User: A leucine on one of the target's helices sits surrounded by side chains from my nanobody. The target is a gamma-glutamylcyclotransferase AIG2-like domain-containing protein.

Target sequence: MPIYAAYGSNMSPDQMTERAPHSPMSGTGWLRGWRLTFAGADIGWEGSLATVTEDRDDPEAKVFVVLYDVPDEDEATLDRWEGSELGIHRKIRARVDTTDGPVLAWLYVMDAYEGGLPSARYLGVMADAAESAGAPAEYVQDIRLREARNVGPGPGPVDS

Starting nanobody: QVQLVESGGGLVQAGGSLRLSCAASGSITSFNIMGWYRQAPGKQRDFLAVISISGGTIYADSVKGRFTISRDNAKNTAYLQMNSLKVEDTAVYYCAAFRYGGGGDLYWGQGTQVTVSS

Co-folded model of the target and the binder:
Amino acid sequence: MPIYAAYGSNMSPDQMTERAPHSPMSGTGWLRGWRLTFAGADIGWEGSLATVTEDRDDPEAKVFVVLYDVPDEDEATLDRWEGSELGIHRKIRARVDTTDGPVLAWLYVMDAYEGGLPSARYLGVMADAAESAGAPAEYVQDIRLREARNVGPGPGPVDS
Amino acid sequence: QVQLVESGGGLVQAGGSLRLSCAASGSITSFNIMGWYRQAPGKQRDFLAVISISGGTIYADSVKGRFTISRDNAKNTAYLQMNSLKVEDTAVYYCAAFRYGGGGDLYWGQGTQVTVSS
């Protein structure tokens, strides 16, 4: 069964169950040689979206991931939620290091340059999901403490 | 329902420019992203650019620097400024509107032909 690696809001089991109800969590792991960053300024949640990029300058860089066993019907549903057929994300395959050895997983990567700031709400959702999945406390705190979008005096807060 | 109407297509010489428009009407609050795509005969539809209601953008690498997406929220209209056109830019250009992350409705325009001659 294909393995999906989630590093963003889909680390939340509740969100994943809503989007992909037949895709059980199968573990956690690390995407090594990559770093968590943000791109696509203001596309969703009033801010940049989470993505990952290779970090050739820091071989200690890693991204925590939750792994899901995803059947074909749920993969199609996730593709719609992530907007991969609409160019928001593209799919890649990468090795994820687990306590039981490396596994090959697919993940969504935004096909855009790095930039912009996420909303504080989005960071909170990601940090809570990582924490509940067992990510190290230092990793979770790093997410919570990242610079967030300034809401400023513009048109005001706007949800979806 | 949302209706999308593209305009501004046509024949243009290589190196030239065109500006496409996509006017949205109907249930405007049902989407927050507008985007441009194209399809050449016998090929899959290619992503070009998207823009959010807040002005955030994503571009395909193949058009970055040549194409610019913009949006006039008062007119519910998205634009695609296409500069330095090449023969390989020949395609039917489609506008789309959707809500990111919702799994909701996806709306497409009928398309406008762009033909770039050598």
């Amino acid at each position: 069964m294909p393995i999906y690696a989630a590093y963003g809001s889909n680390m939340s089991p509740d969100q994943m169950t809503e989007r992909a109800p037949h895709s059980p969590m199968s573990g956690t792991g690390w995407l090594r040689g990559w770093r968590l960053t943000f791109a696509g300024a203001d596309i969703g949640w009033e801010g940049s979206l989470a993505t990952v990029t290779e970090d050739r300058d820091d071989p200690e860089a890693k991204v925590f991931v939750v792994l899901y066993d995803v059947p074909d019907e749920d993969e199609a549903t996730l593709d719609r939620w992530e907007g991969s057929e609409l160019g928001i994300h593209r799919k890649i395959r990468a090795r994820v290091d687990t306590t039981d050895g490396p596994v090959l997983a697919w993940l969504y990567v935004m096909d855009a340059y790095e930039g912009g700031l996420p909303s504080a709400r989005y960071l909170g959702v990601m940090a809570d999901a990582a924490e509940s999945a067992g990510a190290p406390a230092e990793y979770v705190q790093d997410i919570r403490l990242r610079e967030a979008r300034n809401v400023g005096p513009g048109p005001g807060p706007v949800d979806s | 329902q949302v209706q999308l109407v593209e305009s501004g297509g046509g024949l243009v010489q290589a190196g030239g420019s065109l500006r496409l428009s996509c006017a949205a009407s109907g249930s405007i609050t049902s989407f927050n992203i507008m985007g441009w795509y194209r399809q050449a005969p016998g090929k899959q539809r290619d992503f070009l650019a998207v823009i959010s209601i807040s002005g955030g953008t994503i571009y395909a690498d193949s058009v970055k620097g040549r194409f610019t997406i913009s949006r006039d929220n008062a007119k519910n209209t998205a634009y695609l400024q296409m500069n330095s056109l090449k023969v390989e830019d020949t395609a039917v250009y489609y506008c789309a509107a959707f809500r990111y992350g919702g799994g909701g409705d996806l709306y497409w325009g009928q398309g406008t032909q762009v033909t770039v001659s050598s």

Advisor: That is target L86, numbering each chain sequentially rather than by an antibody scheme. All structures and outcomes here are computed, not measured.

User: In the binder's CDR3, G101 grazes target R19 and W81, and G103 grazes W81. What is the net effect of G101P/G103P?

Advisor: A large predicted gain in binding, so both changes stay. Both prolines rest against target W81, while binder G102 and G104 gain backbone hydrogen bonds to target W81 and R80, respectively. The pair probably stiffens the loop in a shape that fits this helix.

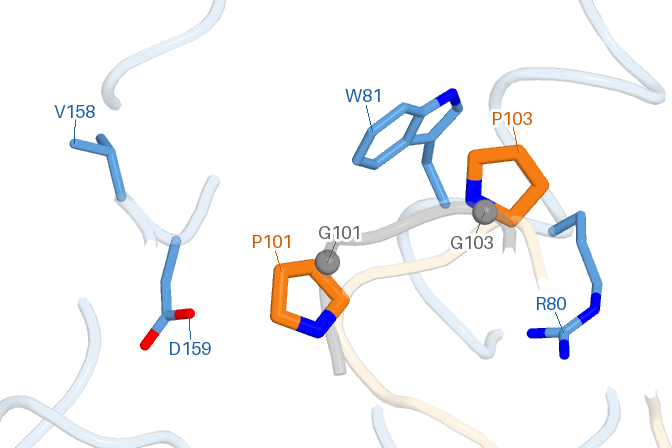
G101P/G103P near target R80, W81 and D159, with old side chains gray, new ones orange and target residues blue. In every panel, a dashed line is a polar contact in that particular model; the text counts only contacts that most of the models share.

User: Binder P101 touches target W81 and D159, and G102 bonds to W81's backbone. Does P101V/G102A push affinity up or down?

Advisor: Sharply down, by prediction. No reliable bound structure emerges, so contacts cannot explain it, though the loop may lose its shape.

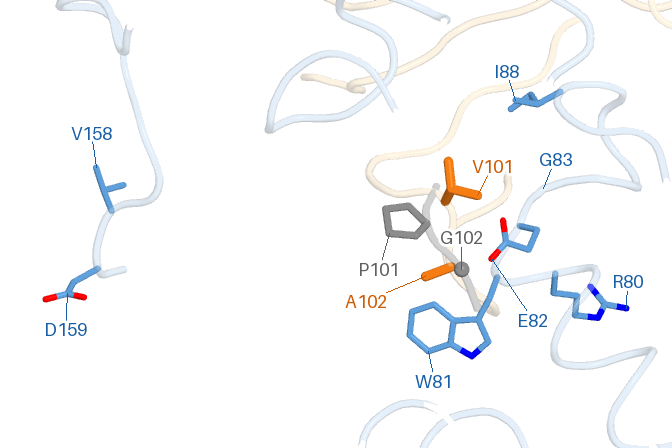
P101V/G102A near target R80, W81 and E82.

User: Binder F98 touches target L86 and I88, Y100 sits among target I43, L49, E82, I88 and H89, and G104 bonds to target R80. Is F98G/Y100F/G104D expected to enhance or reduce affinity?

Advisor: Expected to enhance it, making this the best design so far. F100 adds target G44 and G83, and binder I33 now meets target I43, L86 and I88, while G98 and D104 make little contact. The largely hydrophobic pocket may prefer a ring without a hydroxyl, but no change is isolated.

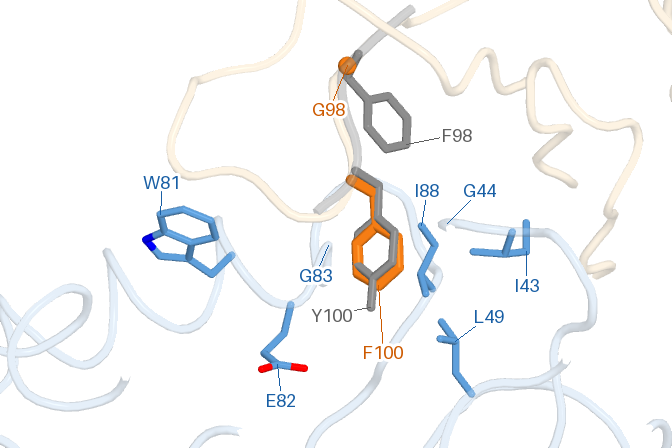
Y100F and F98G near target I43, L49 and I88.

User: Binder I58, in CDR2, touches target I43, I88 and A112, and L106, in CDR3, touches target E85 and L86. Is I58F/L106P bad news for binding?

Advisor: No, the prediction is neutral, and the pair is not kept. F58 adds target M110 and D111, and binder D105 and W108 gain polar bonds to target R80 and E85. However, D105 nears the like-charged E85 and binder P103 loses a backbone bond to R80, perhaps cancelling the benefit.

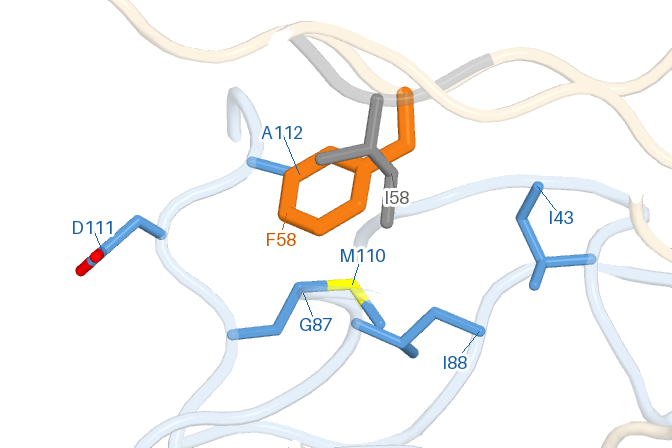
I58F near target I43, M110 and A112.

User: In CDR2, V50 touches target L86, S52 meets target I43 and bonds to D42's backbone, and S54 grazes D42. Does V50M/S52Y/S54N improve affinity?

Advisor: No, predicted affinity drops steeply, with no dependable placement of the binder. Larger side chains may crowd the target loop and displace the serine's bond.

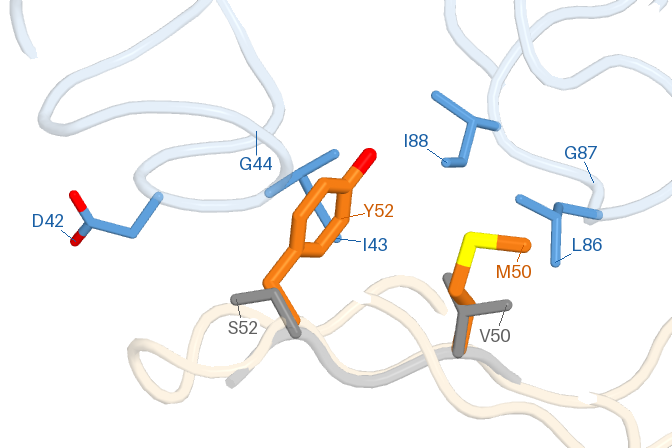
S52Y and V50M overlaid on the earlier pose, near target D42, I43 and L86.

User: Binder T57 skims target A41 and I43, beside I58 on target I43, I88 and A112. Would T57H/I58F be a gain or a loss?

Advisor: Neither, as modelled, so the best design so far stands. Both positions keep the same neighbors, which may be why.

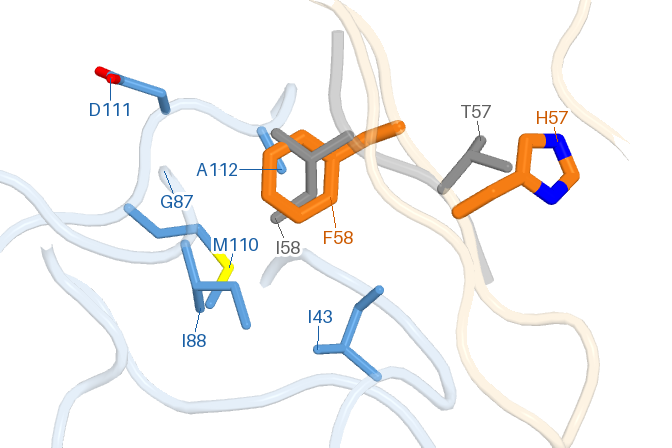
T57H/I58F near target I43, I88 and A112.

User: Binder R99 grazes target L86, F100 fills the pocket, and L106 touches target E85 and L86. What is the net effect of R99Q/F100L/L106P?

Advisor: A large computed loss in binding. Q99 has no stable contact, and L100 retains only target G83. Since L106P also appears in a neutral design, the emptied pocket is the likelier cause.

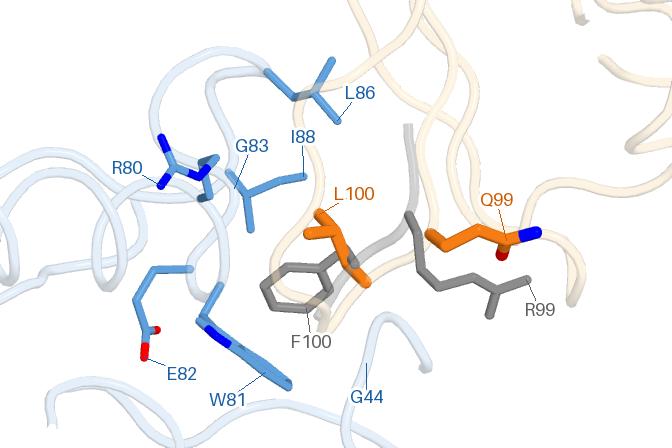
F100L and R99Q near target G83, L86 and I88.

User: Binder Y59 brushes target D111, and G102 bonds to target W81's backbone. Which way does Y59L/G102Y push affinity?

Advisor: Far down, in the prediction. L59 makes no lasting contact, Y102 leans on W81 without the backbone bond, and binder I33 and I58 both lose target I88. A bulky residue may distort this part of CDR3.

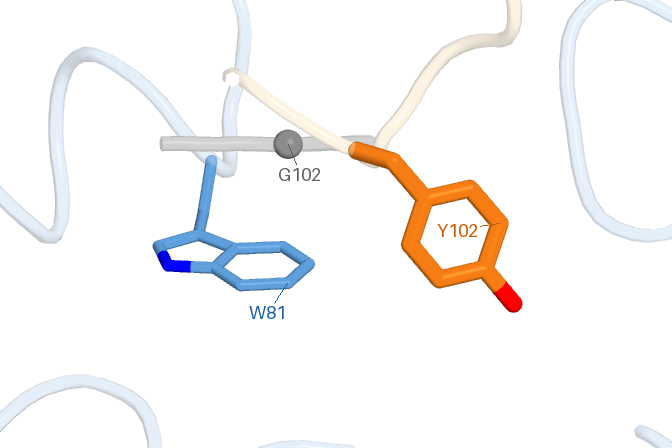
G102Y beside target W81.

User: Binder T57 still skims target A41 and I43, I58 touches target I43, I88 and A112, and L106 touches target E85 and L86. Should T57H/I58F/L106P enhance or reduce affinity?

Advisor: It is expected to enhance it, and all three carry forward. F58 adds target M110, binder D105 forms a salt bridge with target R80, and binder W108 hydrogen-bonds to target E85. The neutral I58F/L106P has these too, and H57 hardly reaches the target, so contacts don't explain why the trio does better.

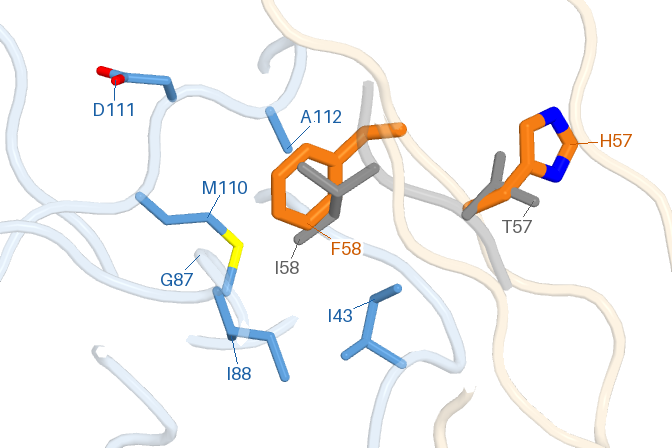
I58F and T57H near target I43, I88 and M110.

User: Binder F100 occupies the pocket, D104 grazes target R80, and D105 pairs with that arginine. Is F100T/D104W/D105E bad news?

Advisor: Yes, predicted binding suffers badly. T100 loses hold of the pocket and E105 lacks the salt bridge. W104 bonds to R80's backbone and reaches target G83, L86 and I88, apparently without compensating.

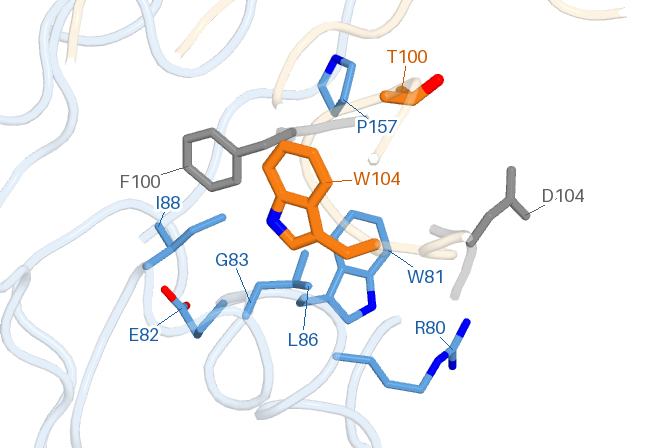
F100T and D104W near target R80, G83 and L86, with the old binder overlaid on the new pose.

User: Binder I33, in CDR1, spans target I43, L86 and I88, G56 skims target A41 to I43, and G102 bonds to target W81. Does I33V/G56E/G102A improve affinity?

Advisor: No, modelled affinity drops. A102 keeps its bond, but V33 reaches only I43, E56 sits against target D42, and binder S52 loses its bond there. Shorter reach and charge repulsion are both plausible causes.

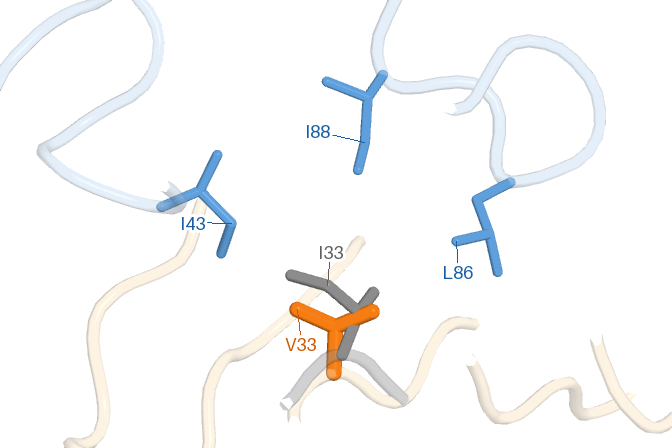
I33V near target I43, L86 and I88.

User: With binder G56 skimming that same loop and F100 in the pocket, would G56Y/F100V be a gain or a loss?

Advisor: A predicted loss. Y56 lies against target G40, A41 and I43, but V100 touches only target W45, G83 and I88. Valine is probably too small to replace the ring.

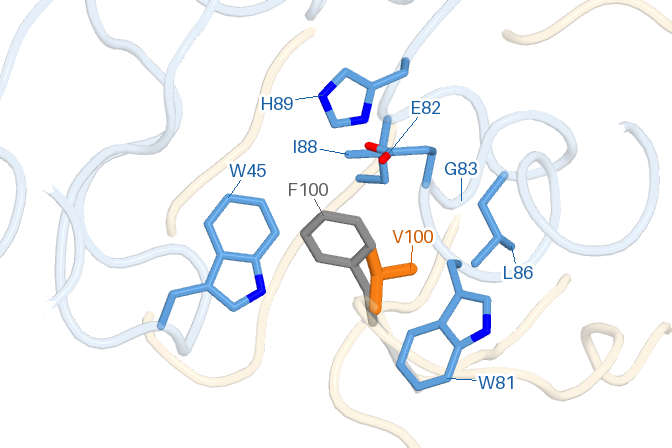
F100V near target W45, G83 and I88.

User: Binder P101 touches target G44 and W81, and P103 also meets W81. What is the net effect of P101A/P103L?

Advisor: A large loss in predicted binding, with no trustworthy complex to inspect. That fits the idea that the prolines hold CDR3 in shape.

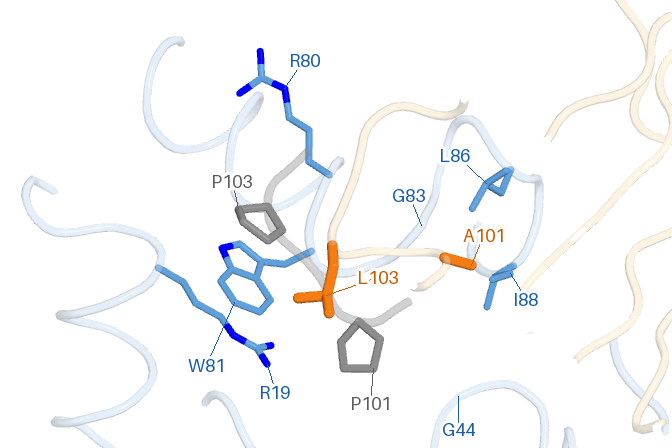
P101A/P103L overlaid on the earlier pose, near target G44 and W81.

User: Binder V50 lightly brushes target I43, L86 and I88, and P103 rests on target W81. Does V50Y/P103V move affinity up or down?

Advisor: Far down, as computed. Y50 bonds to target D111's backbone, but the binder shifts, V103 leaves W81, and binder F58 loses target I43, I88 and M110. The tyrosine may act as a wedge.

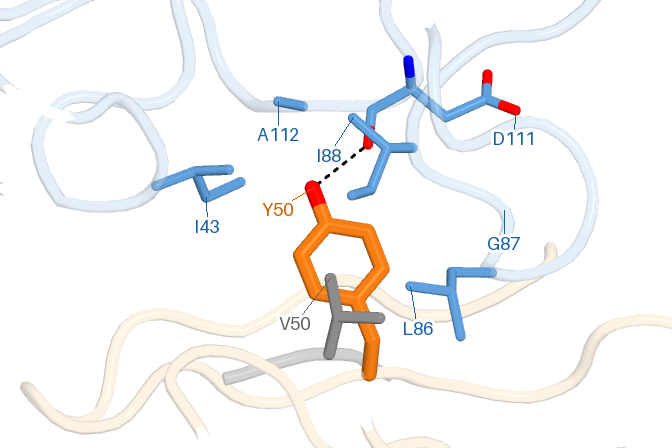
V50Y near target I43, I88 and D111.

User: Binder G98 grazes target L86, F100 fills the pocket, and P106 touches target E85 and L86. Is G98W/F100H/P106L likely to enhance or reduce affinity?

Advisor: Expected to reduce it greatly. No convincing bound structure emerges, so crowding by tryptophan and a poor fit for the more polar histidine are only guesses.

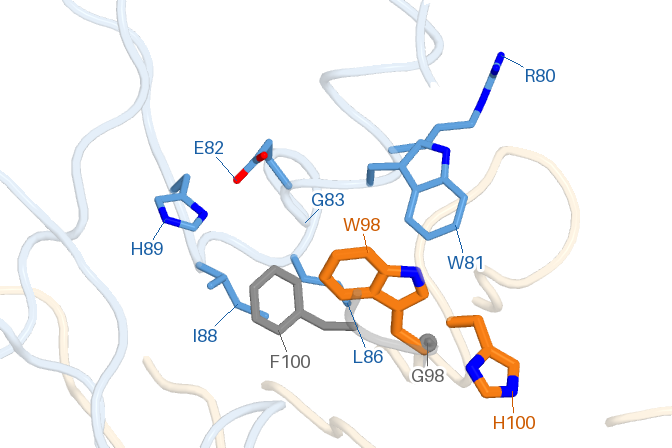
F100H and G98W overlaid on the earlier pose, near target W81, L86 and I88.

User: Which design is best overall, and what does this target want?

Advisor: The one carrying T57H/I58F/F98G/Y100F/G101P/G103P/G104D/L106P, predicted to bind far better than the start, with a confidently modelled interface.

Final sequence: QVQLVESGGGLVQAGGSLRLSCAASGSITSFNIMGWYRQAPGKQRDFLAVISISGGHFYADSVKGRFTISRDNAKNTAYLQMNSLKVEDTAVYYCAAGRFPGPDDPYWGQGTQVTVSS

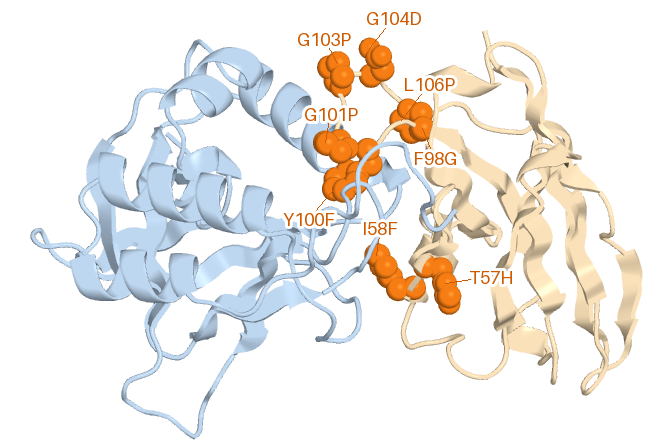
The final complex, with the target pale blue, the binder pale orange and side chains that differ from the start as orange spheres.

The predictions favor phenylalanine at binder position 100, in the pocket lined by target I43, L49 and I88, followed by proline, glycine and proline against target W81. Hydrophobic binder I33 and F58 cover target I43 and I88, with F58 favored in company with H57 and P106. Around this core, binder Y37 and S52 bond to the backbones of target L86 and D42, binder R45 and W108 engage target E85, and an aspartate at 105 pairs with target R80.

They disfavor designs with smaller residues at 100, either proline at 101 or 103 replaced, bulk at 50, 52 or 102, or an acid beside target D42. Each warning is an inference, since these changes all come in combinations.